Q: Which surface does this nanobody cover on its target, a response regulatory domain-containing protein from Pedobacter?

Target: MKTKILIVDDDEMTLLIHREVLKGSEFSFGAKYFNAAKPALKFIEKNLSYELSFLILLDLEMPGMDGWQLLDHLQISPYKNNIYVVLVTASENEEDKKRAAEYEEVHGFITKPFVIDHFKMLKGIKKVIDSF

Starting nanobody: QVQLQESGGGLVQAGDSLRLSCAASGRTSGIDTMGWFRQAPGKEREFVAASSLLTFYGDSVKGRFTISRNNAKNTVYLQMNSLKPEDTAVYYCVADVFGPDPEYGSWSSEEYWGQGTQVTVSS

The predicted pose of the binder on its target:
Amino acid sequence: MKTKILIVDDDEMTLLIHREVLKGSEFSFGAKYFNAAKPALKFIEKNLSYELSFLILLDLEMPGMDGWQLLDHLQISPYKNNIYVVLVTASENEEDKKRAAEYEEVHGFITKPFVIDHFKMLKGIKKVIDSF
Amino acid sequence: QVQLQESGGGLVQAGDSLRLSCAASGRTSGIDTMGWFRQAPGKEREFVAASSLLTFYGDSVKGRFTISRNNAKNTVYLQMNSLKPEDTAVYYCVADVFGPDPEYGSWSSEEYWGQGTQVTVSS
């Protein structure tokens, strides 16, 4: 199964940091970086298929549509089983972790900064995607 | 648009070494990362190695393969040592061009792929 990597965070500096961490890894080829949730949602909806899974690094706090609202849209999608979300947030809030666990599409929770050590989690998710 | 041309594949014995090359041409100024994937018959495409500011390797080749890059020539190399029959695959060069995404108003990496070169390792 093919995997498309999406990074969604309204902070442009954070997007660039995530890119530098991902650059050169197996996750960087063809990755897309969105500074808002709505354009990311439009891209996902336009490209949904049996043959494509999305692995999304998603920030929670964004103006307009926030990360929780994006998750709500994704979980009602007919292709929700092709959507894999890793939350990447500055929050150390246990309430956010508990809330995140209620979303079936959420497969990880990373407190910023996103670093190379987190690749083990991403590789594990990629293995699950590839098993289908 | 970027064009990628692999070379250096062939038939070798287990334990042998091979060196693959991949040259990029066309609009190469935006190339951020170059690397290698492979696909064995009946298997999914597997990450082998990539070079940007850092180097990355797939777990199955770590310690045996070395990626290097000549930025002036827009060329990436893969030195493959201690080859095993399970390394038999078509090896694809890949390049990422990172830049603005005019359709969705942020950034994307656009990937370009070579045609592949066959590496066959006999026991």
């Amino acid at each position: 199964m093919k995997t498309k990597i999406l990074i969604v965070d309204d902070d442009e500096m954070t997007l660039l940091i995530h890119r530098e961490v991902l650059k050169g890894s197996e996750f960087s080829f063809g990755a897309k970086y969105f500074n808002a949730a709505k354009p990311a949602l439009k891209f996902i909806e336009k490209n949904l298929s049996y043959e494509l899974s999305f692995l999304i690094l998603l920030d929670l706090e964004m103006p307009g549509m926030d990360g929780w609202q994006l998750l709500d849209h994704l979980q009602i999608s007919p292709y929700k089983n092709n959507i894999y979300v890793v939350l990447v947030t500055a929050s150390e809030n246990e309430e956010d972790k508990k809330r995140a666990a209620e979303y079936e599409e959420v497969h990880g929770f990373i407190t910023k900064p996103f670093v190379i050590d987190h690749f083990k989690m991403l590789k594990g998710i990629k293995k699950v995607i590839d098993s289908f | 648009q970027v064009q990628l041309q692999e070379s250096g594949g062939g038939l070798v014995q287990a334990g042998d070494s091979l060196r693959l090359s991949c040259a990029a041409s066309g609009r190469t100024s935006g190339i951020d990362t170059m690397g290698w994937f492979r696909q064995a018959p009946g298997k999914e495409r597997e990450f082998v190695a990539a070079s940007s500011l850092l180097t990355f390797y797939g777990d199955s080749v770590k310690g045996r393969f070395t990626i290097s890059r000549n930025n002036a020539k827009n060329t990436v190399y893969l030195q493959m040592n201690s080859l095993k029959p399970e390394d038999t695959a078509v090896y694809y060069c890949v390049a990422d061009v990172f830049g603005p995404d005019p359709e969705y108003g942020s950034w994307s990496s656009e990937e370009y792929w070579g045609q592949g070169t066959q590496v066959t390792v006999s026991s």

A: It covers the target's helix, loop and strand from Arg19 to Asn35, plus neighbouring helices. Numbering is sequential along each chain, not an antibody scheme. Structures and outcomes alike come from computed models rather than measurements.

Q: What does the nanobody change Ser52Asp, in CDR2, do?

A: It is predicted to diminish binding, so the starting design remains the baseline. Aspartate adds a salt bridge to the target's Lys23, which serine only rests against. However, binder Asp59 loses its bridge to target Lys123, perhaps offsetting the gain.

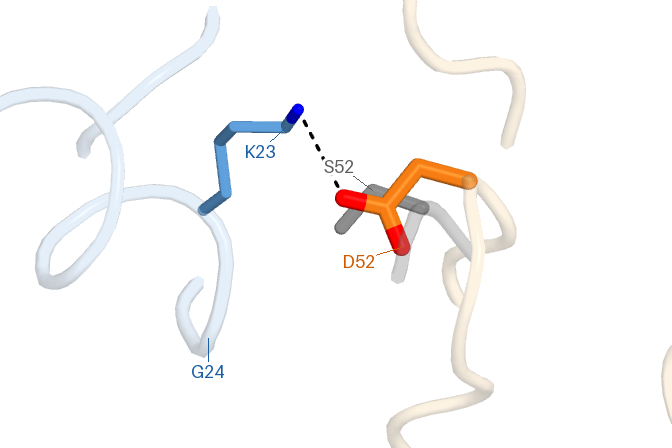
Ser52Asp near target Lys23 and Gly24, with the old side chain gray, the new one orange and target residues blue. Here and below, any dashes link polar atoms that lie close in one sampled model; only those that persist from model to model count as bonds in the text.

Q: And Ser51Thr in CDR2 with Ser109Asn in CDR3?

A: The pair is predicted to stabilize the complex and becomes the baseline. Asn109 keeps serine's main-chain pairing with target Ala31 and adds a hydrogen bond to the backbone of target Ser28. Thr51 just grazes target Gly24. The extra bond may help, but neither change appears alone.

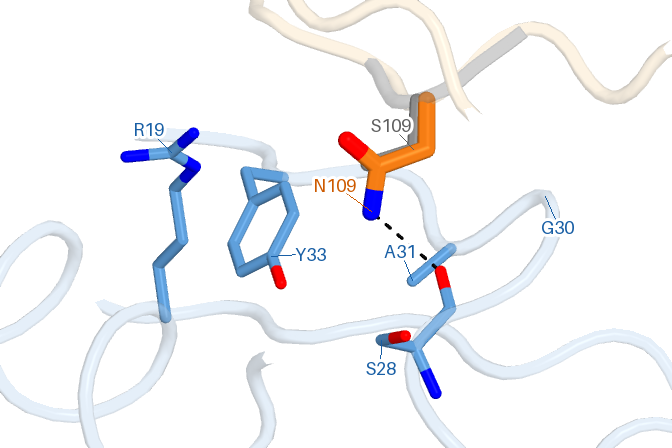
Ser109Asn with target Arg19, Ser28, Gly30, Ala31 and Tyr33.

Q: How does Ala50Ser in CDR2 fare with Phe98Trp in CDR3?

A: This round is predicted to be strongly deleterious and is discarded. Ser50 trades packing on target Gly24 for a bond to its backbone, while Trp98 lies against target Arg19 and Tyr33, as phenylalanine does. These contacts leave the drop unexplained.

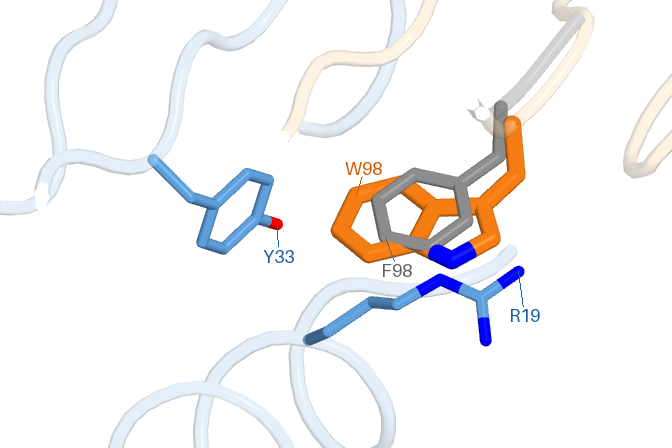
Phe98Trp beside target Arg19 and Tyr33.

Q: What about Ala50Ile alone?

A: It is predicted to destabilize the complex greatly, so alanine stays. Isoleucine still meets target Phe29 but no longer Gly24. Binder Thr33, Phe56 and Asp59 also lose contacts, suggesting that the branched side chain pushes the surfaces out of fit.

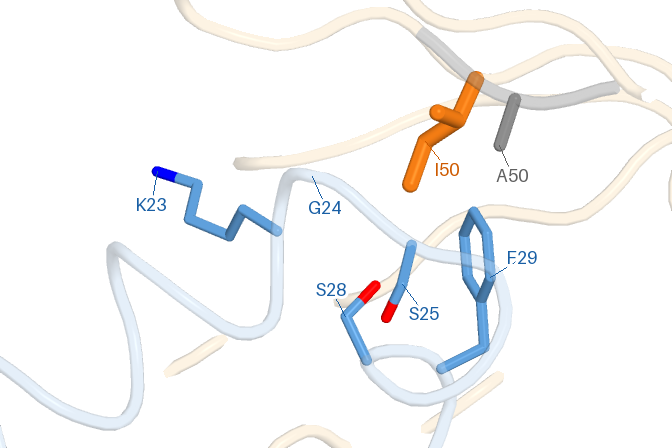
Ala50Ile against the target stretch from Lys23 to Phe29.

Q: What follows from Asp59Asn in CDR2 with Phe98Val and Ser106Thr in CDR3?

A: Binding is predicted to diminish sharply, and none is kept. Uncharged Asn59 cannot form the salt bridge with target Lys123. Val98 loses target Tyr33 and hardly reaches Arg19. Thr106 bonds to target Asn35 but stops packing on Phe34. Lost contact with the aromatic rings is a plausible cause, though the changes cannot be separated.

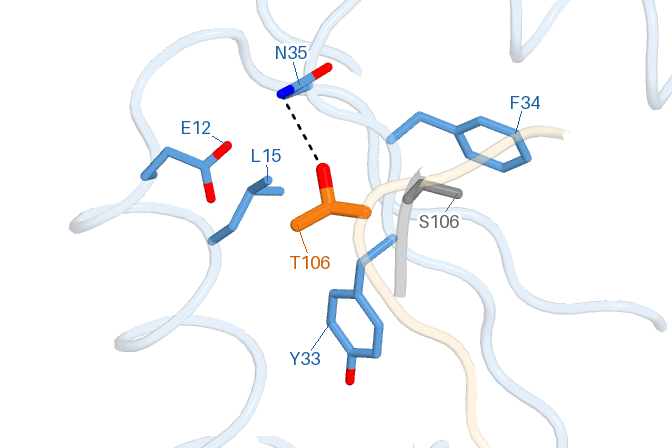
Ser106Thr near target Tyr33, Phe34 and Asn35.

Q: And Thr33Asn, in CDR1?

A: It is predicted to be neutral, and the baseline keeps threonine. Both side chains nestle against target Gly24 and Phe29. Asparagine exchanges a hydrogen bond to Gly24's backbone for bonds to target Ser25 and Ser28. Binder Asp59 loses its bridge again, so gains and losses may balance.

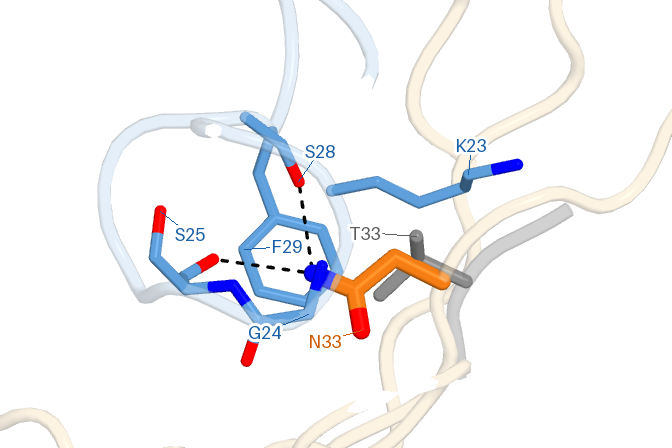
Thr33Asn beside target Gly24, Ser25, Ser28 and Phe29.

Q: What do Ser52Arg and Phe56Ala do together in CDR2?

A: They are predicted to destabilize the complex severely and are dropped. Arg52 pairs with target Glu20 but brings positive charge close to Arg19 and Lys23. Ala56 gives up the ring's packing on target Ile116 and Phe119 and only brushes the Gly24 loop. Repulsion and a loosened hold on that loop could both contribute.

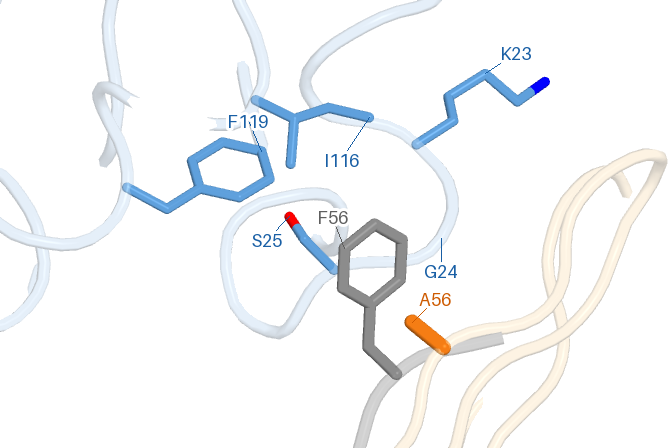
Phe56Ala with target Gly24, Ser25, Ile116 and Phe119.

Q: How about Asn109Ile?

A: It is predicted to be highly deleterious, so asparagine remains. No reliable binding arrangement emerges, so the new contacts are unknown. Isoleucine's side chain cannot make asparagine's bond to target Ser28, and its greasy bulk may suit the exposed backbone here poorly.

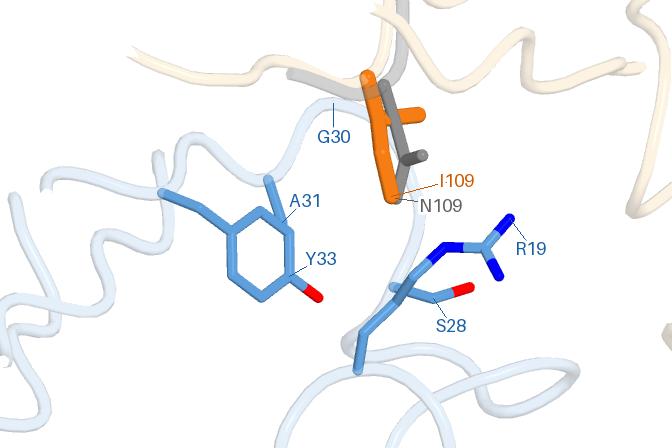
Asn109Ile near target Ser28, Gly30 and Ala31.

Q: And Asp32Tyr in CDR1 with Asn109Leu?

A: These are predicted to diminish binding greatly and are set aside. Again the nanobody's placement is uncertain. Tyrosine lacks the charge for Asp32's salt bridges to target Arg19 and Lys23, and leucine lacks asparagine's polar tip. Either could be responsible.

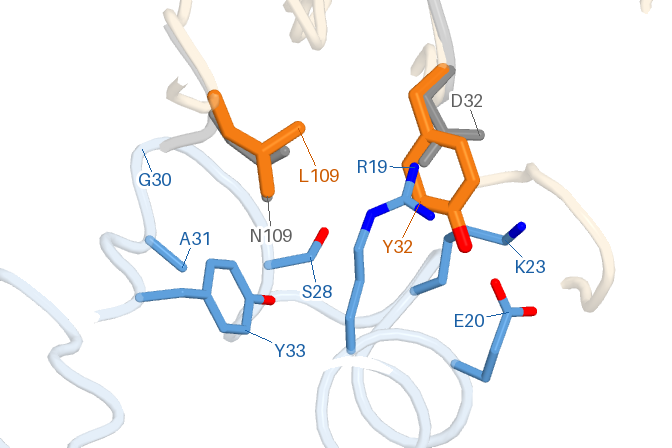
Asn109Leu and Asp32Tyr, laid onto the earlier design's pose, near target Arg19, Lys23, Ser28 and Ala31.

Q: What does Leu54Arg do in CDR2?

A: It is predicted to boost binding and joins the baseline. Leucine scarcely meets target Gly24 and Ile116, whereas arginine packs against Ile116 and hydrogen-bonds to the backbone of target Glu20. Its length probably lets it do both, with the charged tip suiting carbonyls near the helix's end.

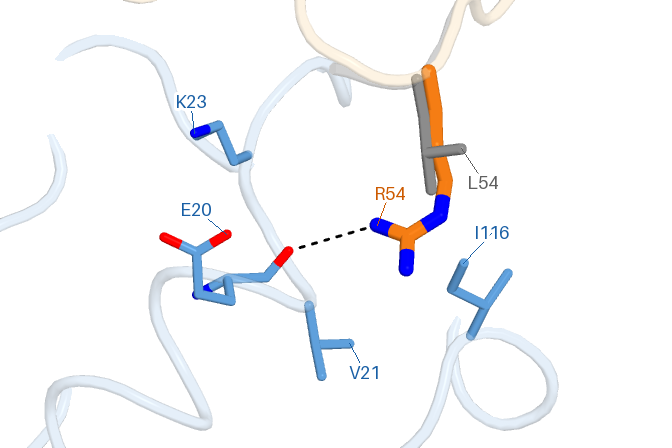
Leu54Arg with target Glu20, Val21, Lys23 and Ile116.

Q: What about Thr55Ala and Phe56Thr in CDR2 with Pro102Ser in CDR3?

A: The trio is predicted to be beneficial and is carried forward. Thr56 surrenders the ring's contacts with target Ile116 and Phe119, but bonds to Gly24's backbone and still packs on Ser25. Ala55 skims target Gly24, and position 102 has no lasting contact before or after. Binder Arg54 shifts its bond from target Glu20 to Lys23, and binder Asn109 releases target Ser28. A better fit around the loop may explain the gain, though no single change can take credit.

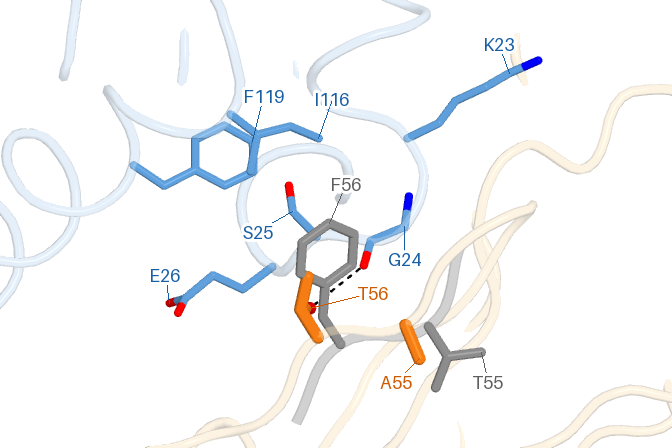
Phe56Thr and Thr55Ala near target Gly24, Ser25, Ile116 and Phe119.

Q: And Asp96Glu with Trp107Asp, both in CDR3?

A: The complex is predicted to be greatly destabilized, so the baseline stands. Glu96 keeps aspartate's contacts with target Ser28 and Phe29 and adds a bond to Gly30. Asp107 preserves the main-chain pairing with target Tyr33. Binder Thr33 and Asn109 each lose a bond, though Asn109 regains another, and the contacts hardly explain so large a drop.

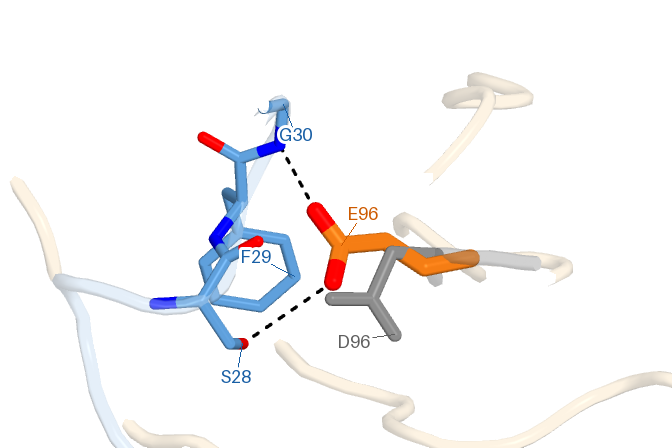
Asp96Glu beside target Ser28, Phe29 and Gly30.

Q: How do Ala50Tyr and Thr56Ser fare with Glu103Lys in CDR3?

A: They are predicted to be strongly deleterious and are not adopted. Tyr50 packs on target Glu26 instead of Ser25, and framework residues Phe37 and Phe47 lose contacts, which suggests crowding. Ser56 lacks threonine's bond to target Gly24. Lys103 puts a positive charge near target Lys46, which glutamate only lightly contacts.

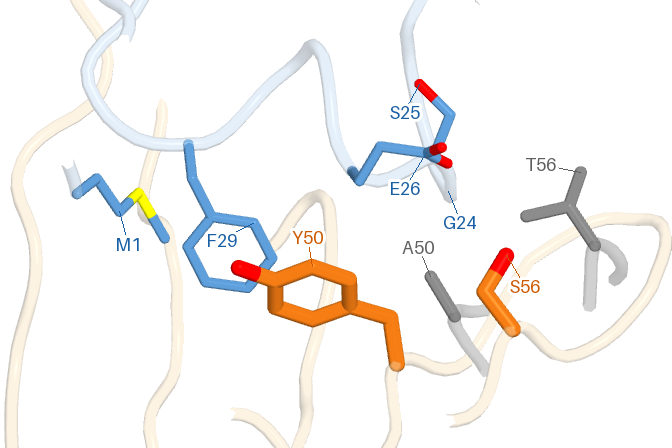
Ala50Tyr and Thr56Ser with target Gly24, Ser25, Glu26 and Phe29.

Q: What comes of Phe98Ser with Asn109Val?

A: Binding is predicted to diminish steeply, and both are rejected. Ser98 hydrogen-bonds to target Arg19 but loses Tyr33. Val109 keeps the main-chain pairing with target Ala31 but not Gly30, and binder Glu111 lets go of target Phe29 and Gly30. Both changes probably loosen CDR3's hold.

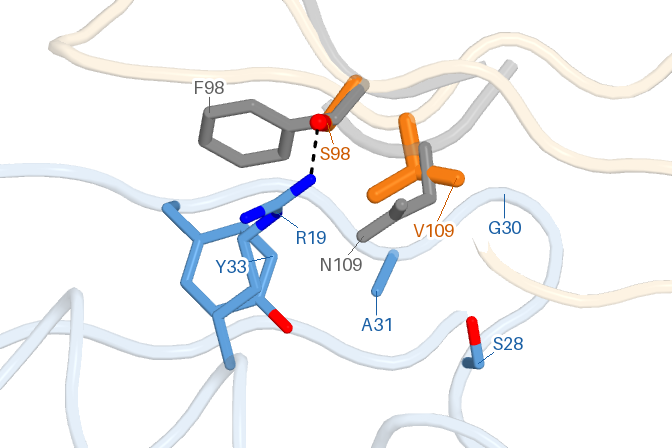
Asn109Val and Phe98Ser near target Arg19, Gly30, Ala31 and Tyr33.

Q: And Asp96Glu with Asn109Thr?

A: This pair is predicted to destabilize the complex, leaving the baseline unchanged. Glu96 loses aspartate's bond to the backbone of target Phe29, and binder Thr33 loses its bond to target Ser28. Thr109 bonds to the backbone of target Ser28, Gly30 and Ala31, so additional hydrogen bonds alone do not ensure a better prediction.

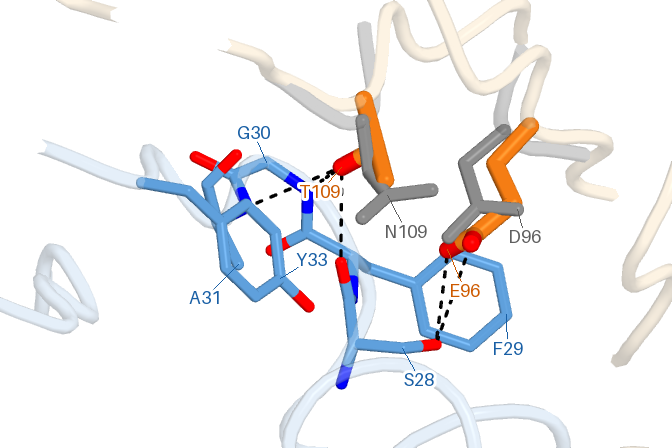
Asn109Thr and Asp96Glu along the target stretch from Ser28 to Tyr33.

Q: Which design is best overall?

A: The one carrying Ser51Thr, Leu54Arg, Thr55Ala, Phe56Thr, Pro102Ser and Ser109Asn. It is predicted to bind far better than the starting nanobody, with a confidently modelled interface.

Final nanobody: QVQLQESGGGLVQAGDSLRLSCAASGRTSGIDTMGWFRQAPGKEREFVAATSLRATYGDSVKGRFTISRNNAKNTVYLQMNSLKPEDTAVYYCVADVFGPDSEYGSWSNEEYWGQGTQVTVSS

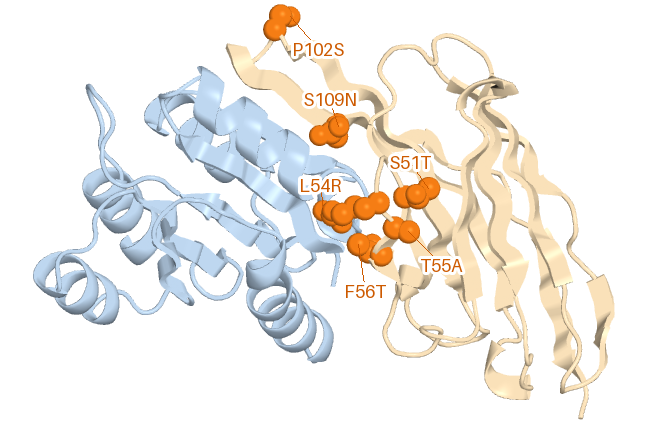
The final complex, with the target pale blue, the binder pale orange and side chains that differ from the start as orange spheres.

Q: What does this target want from a binder?

A: The predictions favor a snug fit around target Phe29, supplied by binder Thr33, Phe37, Ala50, Val94 and Asp96. They favor polar groups that meet exposed target backbone, as Arg54 and Thr56 do from Val21 to Gly24, while binder Trp107 and Asn109 pair with the target's strand.

The best design also keeps aromatic rings at binder position 98, against target Arg19 and Tyr33, and at 104, against target Phe34 and Phe43. Binder Asp32 and Asp101 supply negative charge for target Arg19, Lys23 and Lys32.

The predictions most clearly disfavor isoleucine at binder positions 50 and 109, and aspartate at 52. Combined changes also caution against other replacements for Ala50 or Phe98, glutamate at 96, other hydrophobic residues at 109, and positive charge at 52 or 103.